The target was an unannotated protein from an Actinomycetales bacterium.

Target sequence: MAKAYEISVWKPHVGKRADFMKNWDEIAKIFKEIGVSDIKILEGVAGKDVGHIVIIQTFKNLTDNGKINDAIGENAKVKAWMKKHAKDDFATMISHDLYADA

Starting minibinder sequence: SELERLRDRVEDGMLELIDLGALLPASFFRANQLYQDARRAAEAGNDAEARRTYEQALEILAAIRRRHRRRRR

The predicted pose of the binder on its target:
Amino acid sequence: MAKAYEISVWKPHVGKRADFMKNWDEIAKIFKEIGVSDIKILEGVAGKDVGHIVIIQTFKNLTDNGKINDAIGENAKVKAWMKKHAKDDFATMISHDLYADA
Amino acid sequence: SELERLRDRVEDGMLELIDLGALLPASFFRANQLYQDARRAAEAGNDAEARRTYEQALEILAAIRRRHRRRRR
């Protein structure tokens, strides 16, 4: 089955890039513990996403994406992170999309 | 006020769904984005925009709640 990729694009608010990155560093560790295969955090250097942060989460396939996301929603550390950071206003999510290898 | 009541409803709805495990990452990011946009609009004095944006968040949370209840059957 084809690998799956969740890709989100974020525009940090002025002065909030470091805070945004710190929040994602925290949750990325927890996501990997639960079973997300890989997480890449990229900065756009040219084109429409210059200055944006692009986060790519890789999963074994679409079935695994569903299974891992269900586990993430039930995970106590994830719930705590969501509650702790719900009022943080560090970036705008421009897009969030799910892809699979063609 | 109406805006404060709407804000509180969104906050409570998000907490409820987080506790249930029904607010998955993509849904959390989308609902939270609307919540923050509405708060920012309210702080800027754009009450109509804040109200509309809080209401959009409530609609998303309600849809998530309905979907979660169906999956439990």
């Amino acid at each position: 089955m084809a690998k799956a990729y969740e890709i989100s694009v974020w525009k940090p608010h002025v002065g909030k890039r470091a805070d945004f990155m710190k929040n994602w560093d925290e949750i990325a560790k927890i996501f990997k513990e639960i079973g997300v295969s890989d997480i890449k955090i990229l900065e756009g250097v040219a084109g429409k996403d210059v200055g944006h942060i692009v986060i790519i989460q890789t999963f074994k396939n679409l079935t695994d994406n569903g299974k891992i996301n269900d586990a993430i929603g039930e995970n106590a550390k994830v719930k705590a992170w969501m509650k702790k950071h719900a009022k943080d206003d560090f970036a705008t999510m421009i897009s969030h999309d799910l892809y699979a290898d063609a | 006020s109406e805006l404060e009541r709407l804000r509180d409803r969104v906050e409570d709805g998000m907490l409820e769904l987080i506790d249930l495990g029904a607010l998955l990452p993509a849904s959390f990011f989308r609902a939270n984005q609307l919540y923050q946009d509405a708060r920012r609009a309210a702080e800027a004095g754009n009450d109509a925009e804040a109200r509309r944006t809080y209401e959009q968040a409530l609609e998303i949370l309600a849809a998530i709640r309905r979907r979660h209840r169906r999956r439990r059957r």

All structures and binding outcomes described here were computed, and none was measured in an experiment.

The first variant changed binder Arg40 to Tyr, and predicted affinity was lower than for the starting design, which served as the template. From the binder's second helix, the arginine had formed a salt bridge with target Asp89 and a hydrogen bond with target His13. Tyrosine packed against Asp89 and hydrogen bonded to it, but carried no charge and missed His13. Binder Gln33 also lost a hydrogen bond, so the cost may have spread along the helix.

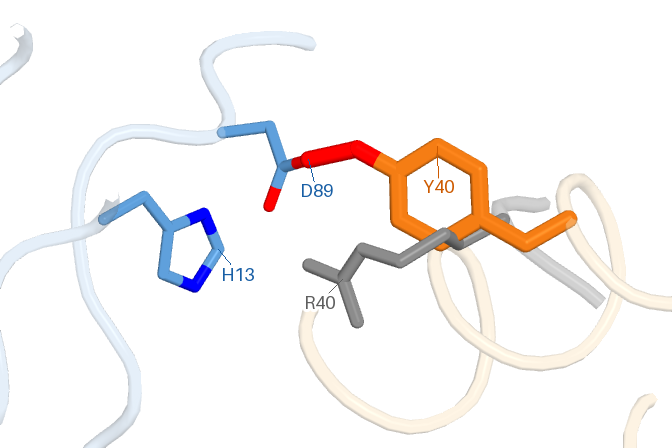
Arg40 to Tyr beside target His13 and Asp89, with the old side chain gray, the new one orange and target residues blue. Here and below, any dashes link polar atoms that lie close in one sampled model; some don't hold up in repeat predictions, and the text doesn't count them.

Changing Pro25 to Tyr together with Phe29 to Ile made the modelled interaction much weaker. In the template, Pro25 rested on target Phe31 and Ile72, while Phe29 lay against target Trp10, Trp24, Trp81 and Met93. The variant could not be placed reliably. A bulky ring at 25 or a smaller, branched side chain at 29 could each have spoiled this hydrophobic fit.

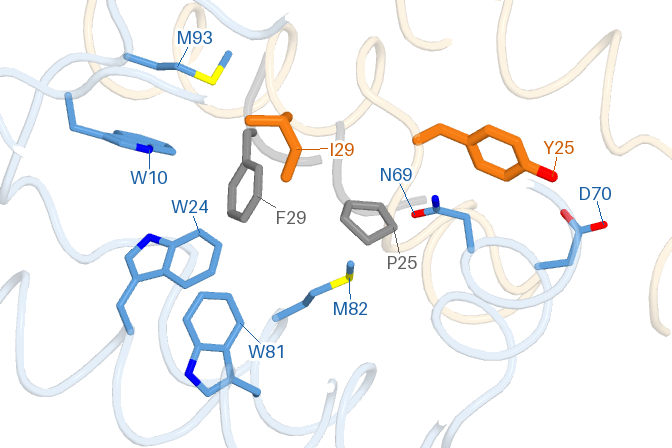
Pro25 to Tyr and Phe29 to Ile, laid onto the template's pose, with target residues including Trp10, Trp24, Trp81 and Met93.

With Asp19 to Gln, in the first helix, predicted affinity fell sharply. The aspartate had made a salt bridge with target Lys83 and a backbone hydrogen bond with target Lys79. No dependable pose emerged for glutamine, which is longer and neutral. A negative charge plausibly suited this lysine-bearing stretch of target helix.

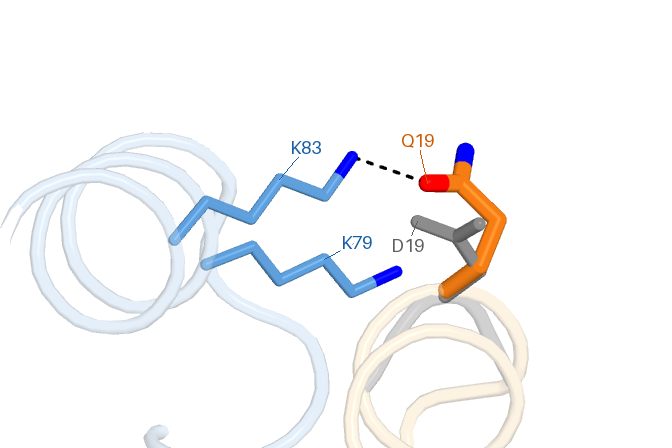
Asp19 to Gln near target Lys79 and Lys83.

The pair Gln36 to Arg and Arg40 to Leu weakened the modelled interaction. Gln36 had hydrogen bonded to the backbone of target Ala86, Lys87 and Asp88, all in one loop. Arginine kept only the bond to Asp88 and added a salt bridge with target Asp89, while Leu40 made no lasting contact. Moving the positive charge one helical turn apparently did not replace the original arrangement.

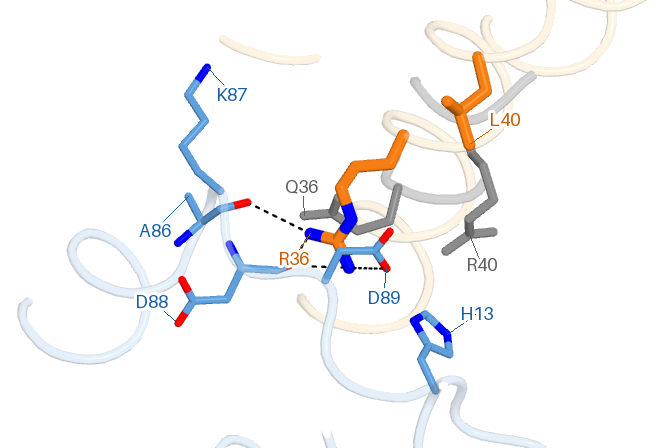
Gln36 to Arg and Arg40 to Leu, with target His13 and Ala86 to Asp89.

Predicted affinity was also lower for Arg39 to Met. The arginine had donated a hydrogen bond to the backbone of target Lys87, which a methionine side chain cannot do. Binder Gln36 and Arg40 each lost a hydrogen bond too. A new salt bridge between binder Glu11 and target Lys87 seemingly did not compensate for the thinner polar network.

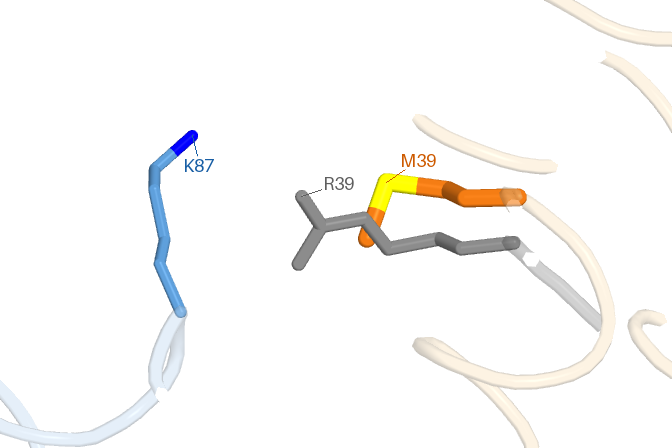
Arg39 to Met beside target Lys87.

Combining Gln33 to His with Arg39 to Tyr gave a far weaker modelled interaction. Gln33 had packed on target Thr92 and hydrogen bonded to the backbone of target Met93, and Arg39 had reached the backbone of target Lys87. Rings may have been less able than flexible chains to find those partners, but without a trustworthy pose neither substitution could be singled out.

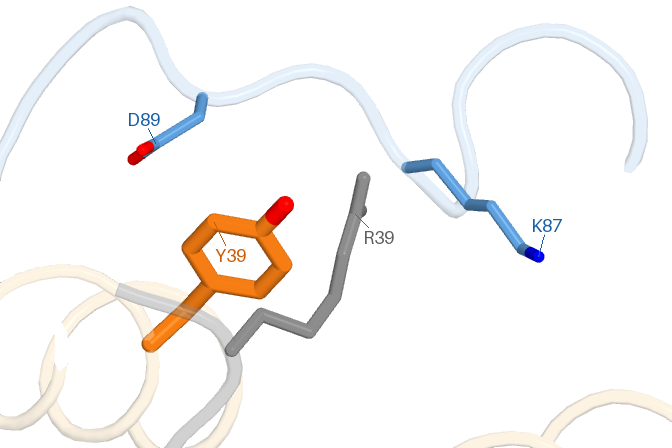
Arg39 to Tyr, one of the paired substitutions, with target Lys87 and Asp89.

Leu24 to Pro with Glu55 to Arg raised predicted affinity, and this variant became the template. In the loop before the binder's second helix, Leu24 had only grazed target Asn69, Asp70, Gly73 and Met82, whereas proline packed against Asn69. Proline restricts the backbone and may have steadied the loop. Position 55, in the third helix, had no persistent target contact before or after, although its charge reversal could have contributed indirectly.

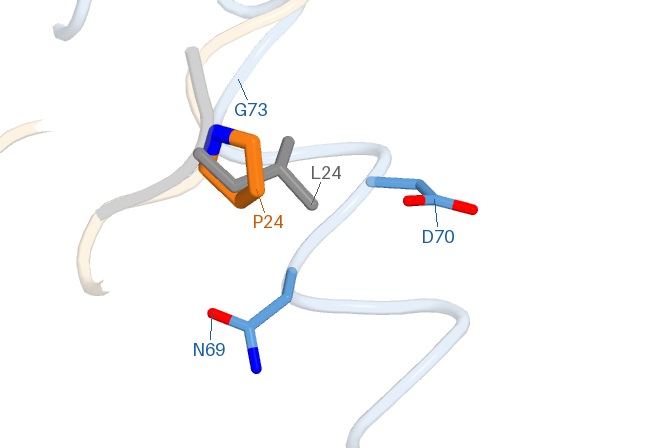
Leu24 to Pro near target Asn69, Asp70 and Gly73.

On this template, Phe29 to Tyr lowered predicted affinity greatly. Phenylalanine had touched target Trp10, Trp24, Trp81 and Met93, and tyrosine retained only Trp10 and Trp24. The two side chains differ by a single hydroxyl. That group needs room and a hydrogen bonding partner, and this hydrophobic site probably accommodated it poorly.

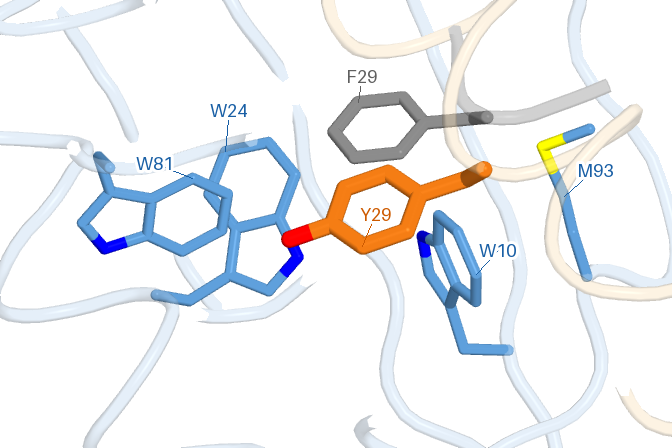
Phe29 to Tyr among target Trp10, Trp24, Trp81 and Met93.

The modelled interaction became much weaker with Arg40 to Lys. Lysine preserved the salt bridge with target Asp89 and even hydrogen bonded to target His13, which Arg40 no longer did in this template. Elsewhere, binder Asn32 lost its hydrogen bond to the backbone of target Ala86, and binder Gln36 came off target Lys87. These contacts hardly explained so large a drop, but positive charge alone was evidently insufficient.

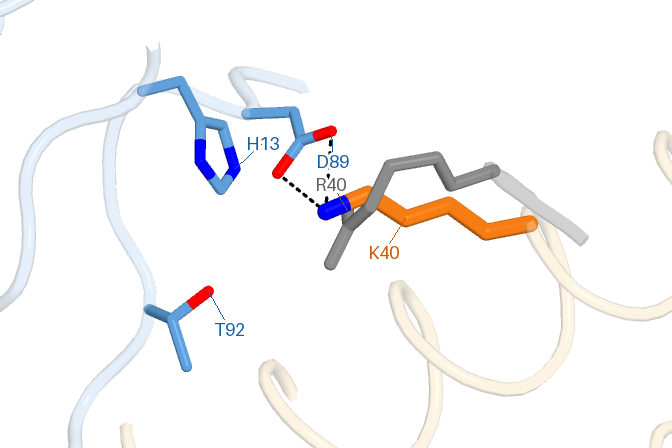
Arg40 to Lys with target His13, Asp89 and Thr92.

A variant carrying Tyr35 to Arg and Gln36 to Tyr had far lower predicted affinity. Tyr35 had packed against target Lys87, and arginine traded that for a hydrogen bond to the backbone of target Ala86. Tyr36 still packed on target Lys87 and Asp89, but bonded to the backbone of Ala86 and Lys87 where glutamine had used Ala86 and Asp88. Plentiful contacts with the loop thus did not guarantee a favorable prediction.

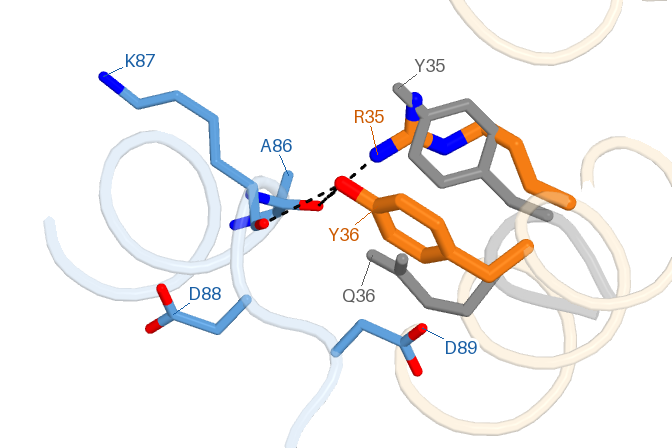
Tyr35 to Arg and Gln36 to Tyr along target Ala86 to Asp89.

When Glu11 to Arg was paired with Gln36 to Asp, the modelled interaction weakened severely, and the binder's placement became uncertain. Glu11, in the first helix, had only brushed target Lys87, but arginine there would bring like charges together. Aspartate at 36 could not donate glutamine's hydrogen bonds to the loop backbone and would sit near target Asp88 and Asp89. Either mismatch might have been responsible.

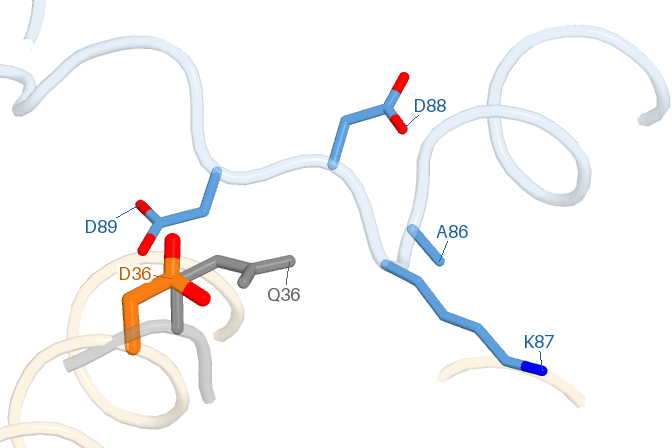
Gln36 to Asp, one of the paired substitutions, with target Ala86 to Asp89.

Leu23 to His together with Arg39 to Pro brought a steep fall in predicted affinity. Leu23, in the binder's loop, had made only glancing contact with target Gly73 and Met82. Proline at 39 removed the side chain that bonded to the backbone of target Lys87, and proline also tends to disrupt a helix. With no reliable pose, the effect of the histidine remained unknown.

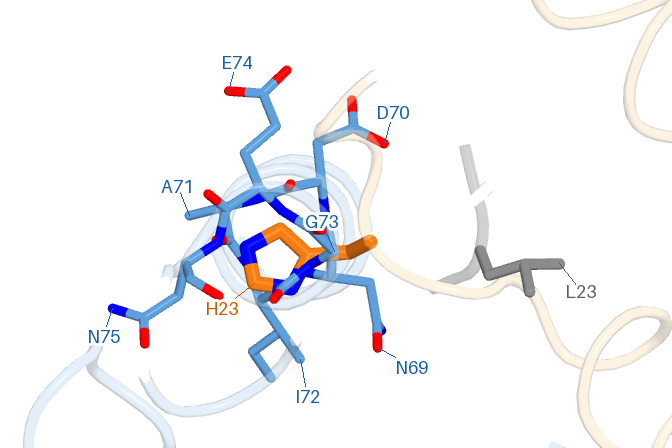
Leu23 to His, laid onto the template's pose, near target Asn69 to Asn75.

The single substitution Pro25 to Glu left the modelled interaction much weaker. Proline had packed on target Phe31 and Ile72, whereas glutamate found no stable contact. Binder Phe29 also lost touch with target Trp24 and Trp81. The site appeared to prefer a compact, nonpolar residue at the start of the second helix, perhaps because it helped seat the phenylalanine one turn later.

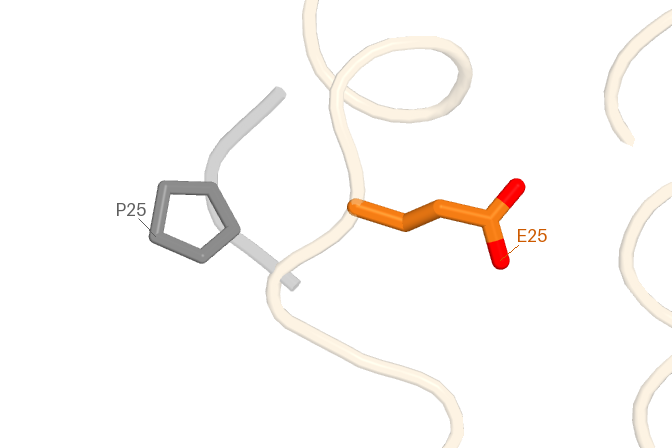
Pro25 to Glu, with the old binder laid onto the new pose and no target residue close enough to be drawn.

Predicted affinity dropped a long way for Asp19 to Glu plus Phe28 to His. Glutamate kept the salt bridge with target Lys83 and the backbone hydrogen bond with target Lys79. Histidine packed on target Met82 and Ala86, as phenylalanine had, and added a hydrogen bond to the Ala86 backbone, while binder Gln36 lost its own bond there. A more polar ring or a longer acid could have been costly, but the contacts did not settle which.

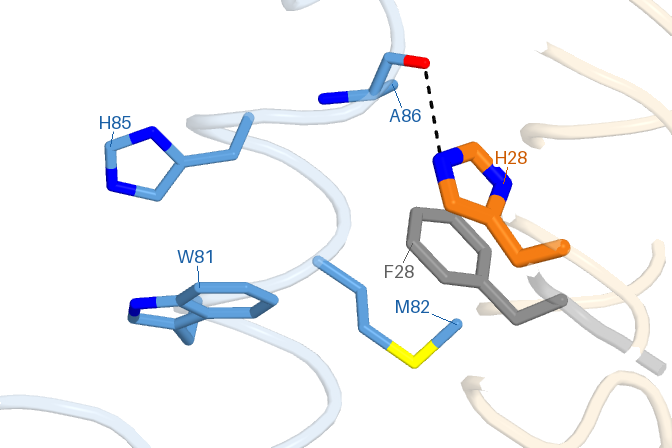
Phe28 to His, one of the paired substitutions, with target Trp81, Met82, His85 and Ala86.

Introducing Asp19 to Pro and Arg40 to Tyr made the modelled interaction far weaker. Both template salt bridges at these positions, to target Lys83 and Asp89 respectively, depended on charges that were now gone, and no convincing pose was found. Tyr40 had already been unfavorable in the starting design, and proline may additionally have distorted the first helix.

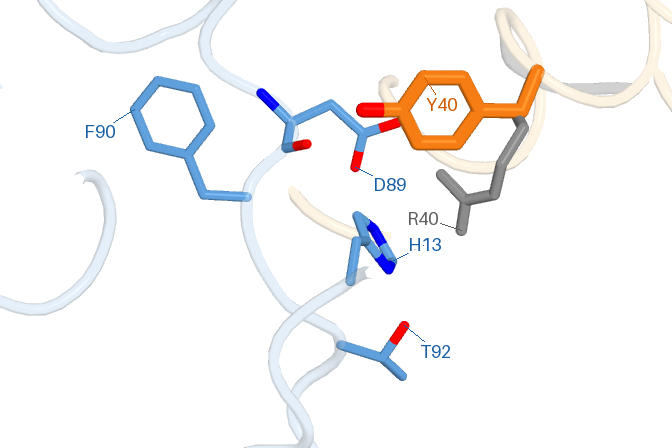
Arg40 to Tyr from this pair, laid onto the template's pose, with target His13, Asp89, Phe90 and Thr92.

Tyr35 to Arg on its own gave much lower predicted affinity. Arginine again bonded to the backbone of target Ala86, but neither it nor binder Gln36 packed on target Lys87. An aromatic face can lie along a lysine's hydrocarbon chain, whereas another positive charge may be repelled. This substitution could therefore have accounted for the earlier loss when it accompanied Tyr36.

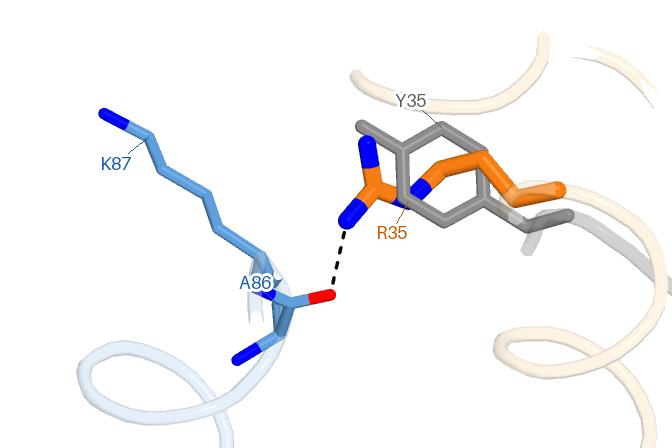
Tyr35 to Arg beside target Ala86 and Lys87.

Shortening Gln36 to Asn strengthened the modelled interaction, and the substitution was carried into the template. Asparagine kept the hydrogen bond to the backbone of target Asp88 and the packing on target Asp89, while giving up target Ala86 and Lys87. Binder Asn32 gained a bond to the Asp88 backbone, binder Phe28 packed on target Trp81, and binder Glu11 settled against Lys87. The shorter amide may have let its neighbors fit better despite making fewer contacts itself.

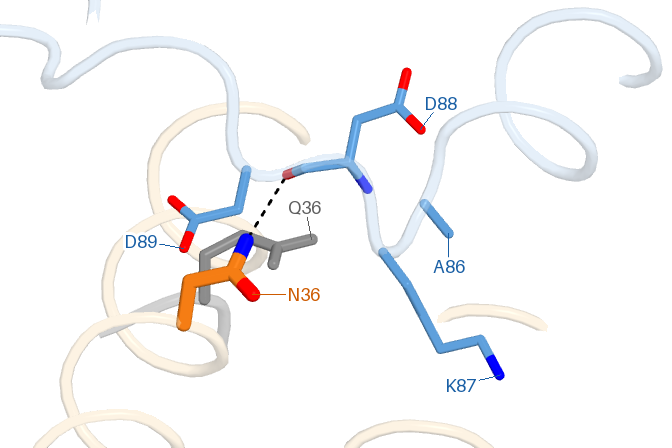
Gln36 to Asn along target Ala86 to Asp89.

For Glu11 to Lys with Asn36 to Ser, predicted affinity was far lower, and the pose was unresolved. Glu11 had packed on target Lys87, where a second lysine could be repelled. Serine may have been too short to reproduce asparagine's contacts with target Asp88 and Asp89. Their separate costs could not be determined.

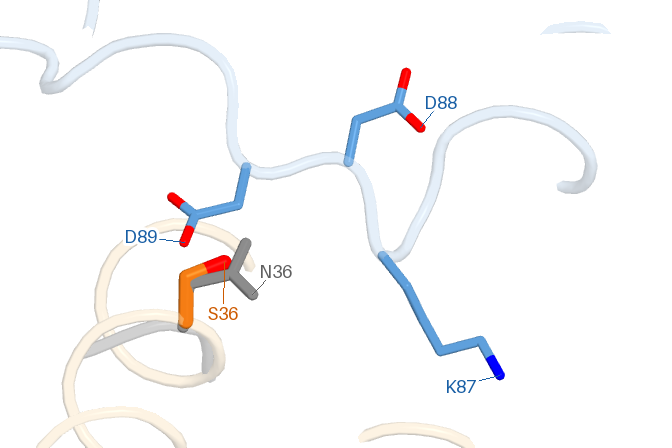
Asn36 to Ser from this pair, laid onto the template's pose, with target Lys87, Asp88 and Asp89.

Gln33 to Ile, combined with a return of Arg55 to Glu, left predicted affinity about unchanged, and the template was kept. Isoleucine packed on target Met93 in place of glutamine's backbone hydrogen bond there and its contact with target Thr92. Binder Phe29 lost Met93, and position 55 still had no sustained contact. Hydrophobic packing may have offset the lost bond, although the two substitutions could also have cancelled.

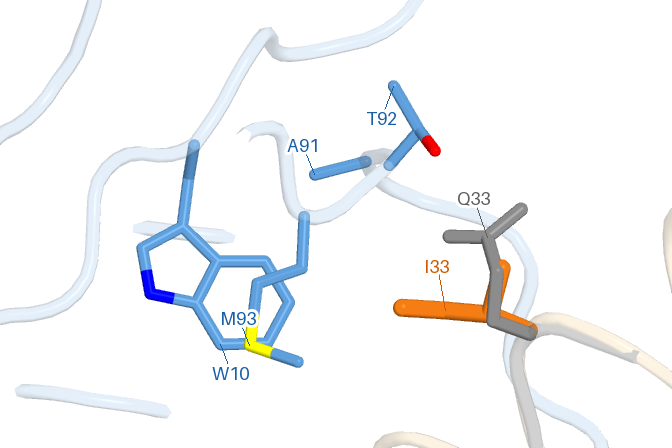
Gln33 to Ile with target Trp10, Ala91, Thr92 and Met93.

The best design overall carried Leu24 to Pro, Gln36 to Asn and Glu55 to Arg. Its predicted affinity was far higher than that of the start, and its interface was modelled with confidence.

Final sequence: SELERLRDRVEDGMLELIDLGALPPASFFRANQLYNDARRAAEAGNDAEARRTYRQALEILAAIRRRHRRRRR

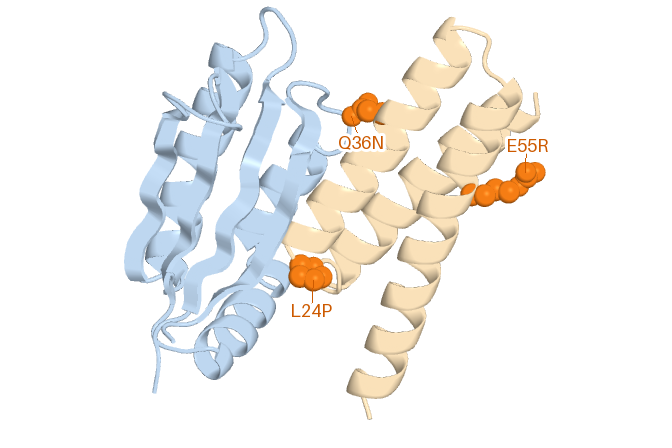
The whole final complex, with the target pale blue, the binder pale orange and the side chains that differ from the start as orange spheres.

Against this target, the predictions favored a hydrophobic center supplied by the binder's second helix: compact Pro25 on target Phe31 and Ile72, Phe28 on target Trp81, Met82 and Ala86, and Phe29 among the target's tryptophans and Met93. From the first helix, binder Leu15 and Ile18 packed on the target helix bearing Lys83, which paired with acidic binder Asp19. Binder Arg71 bridged to target Asp70, though, like Leu15 and Ile18, it was never varied.

Along the target loop from Ala86 to Asp89, the predictions favored short amides at binder positions 32 and 36 for backbone hydrogen bonds, aromatic Tyr35 against target Lys87, and arginines at 39 and 40, both of which ended in salt bridges with target Asp89. Binder Pro24 was favored as part of a pair, and positions 33 and 55 seemed more tolerant. The predictions argued against a hydroxyl on the ring at 29, an acid at 25, neutral glutamine at 19, arginine at 35, methionine at 39, and tyrosine or even lysine at 40. Less certainly, since these came only in pairs, they also discouraged positive charge at 11 and proline at 19 or 39.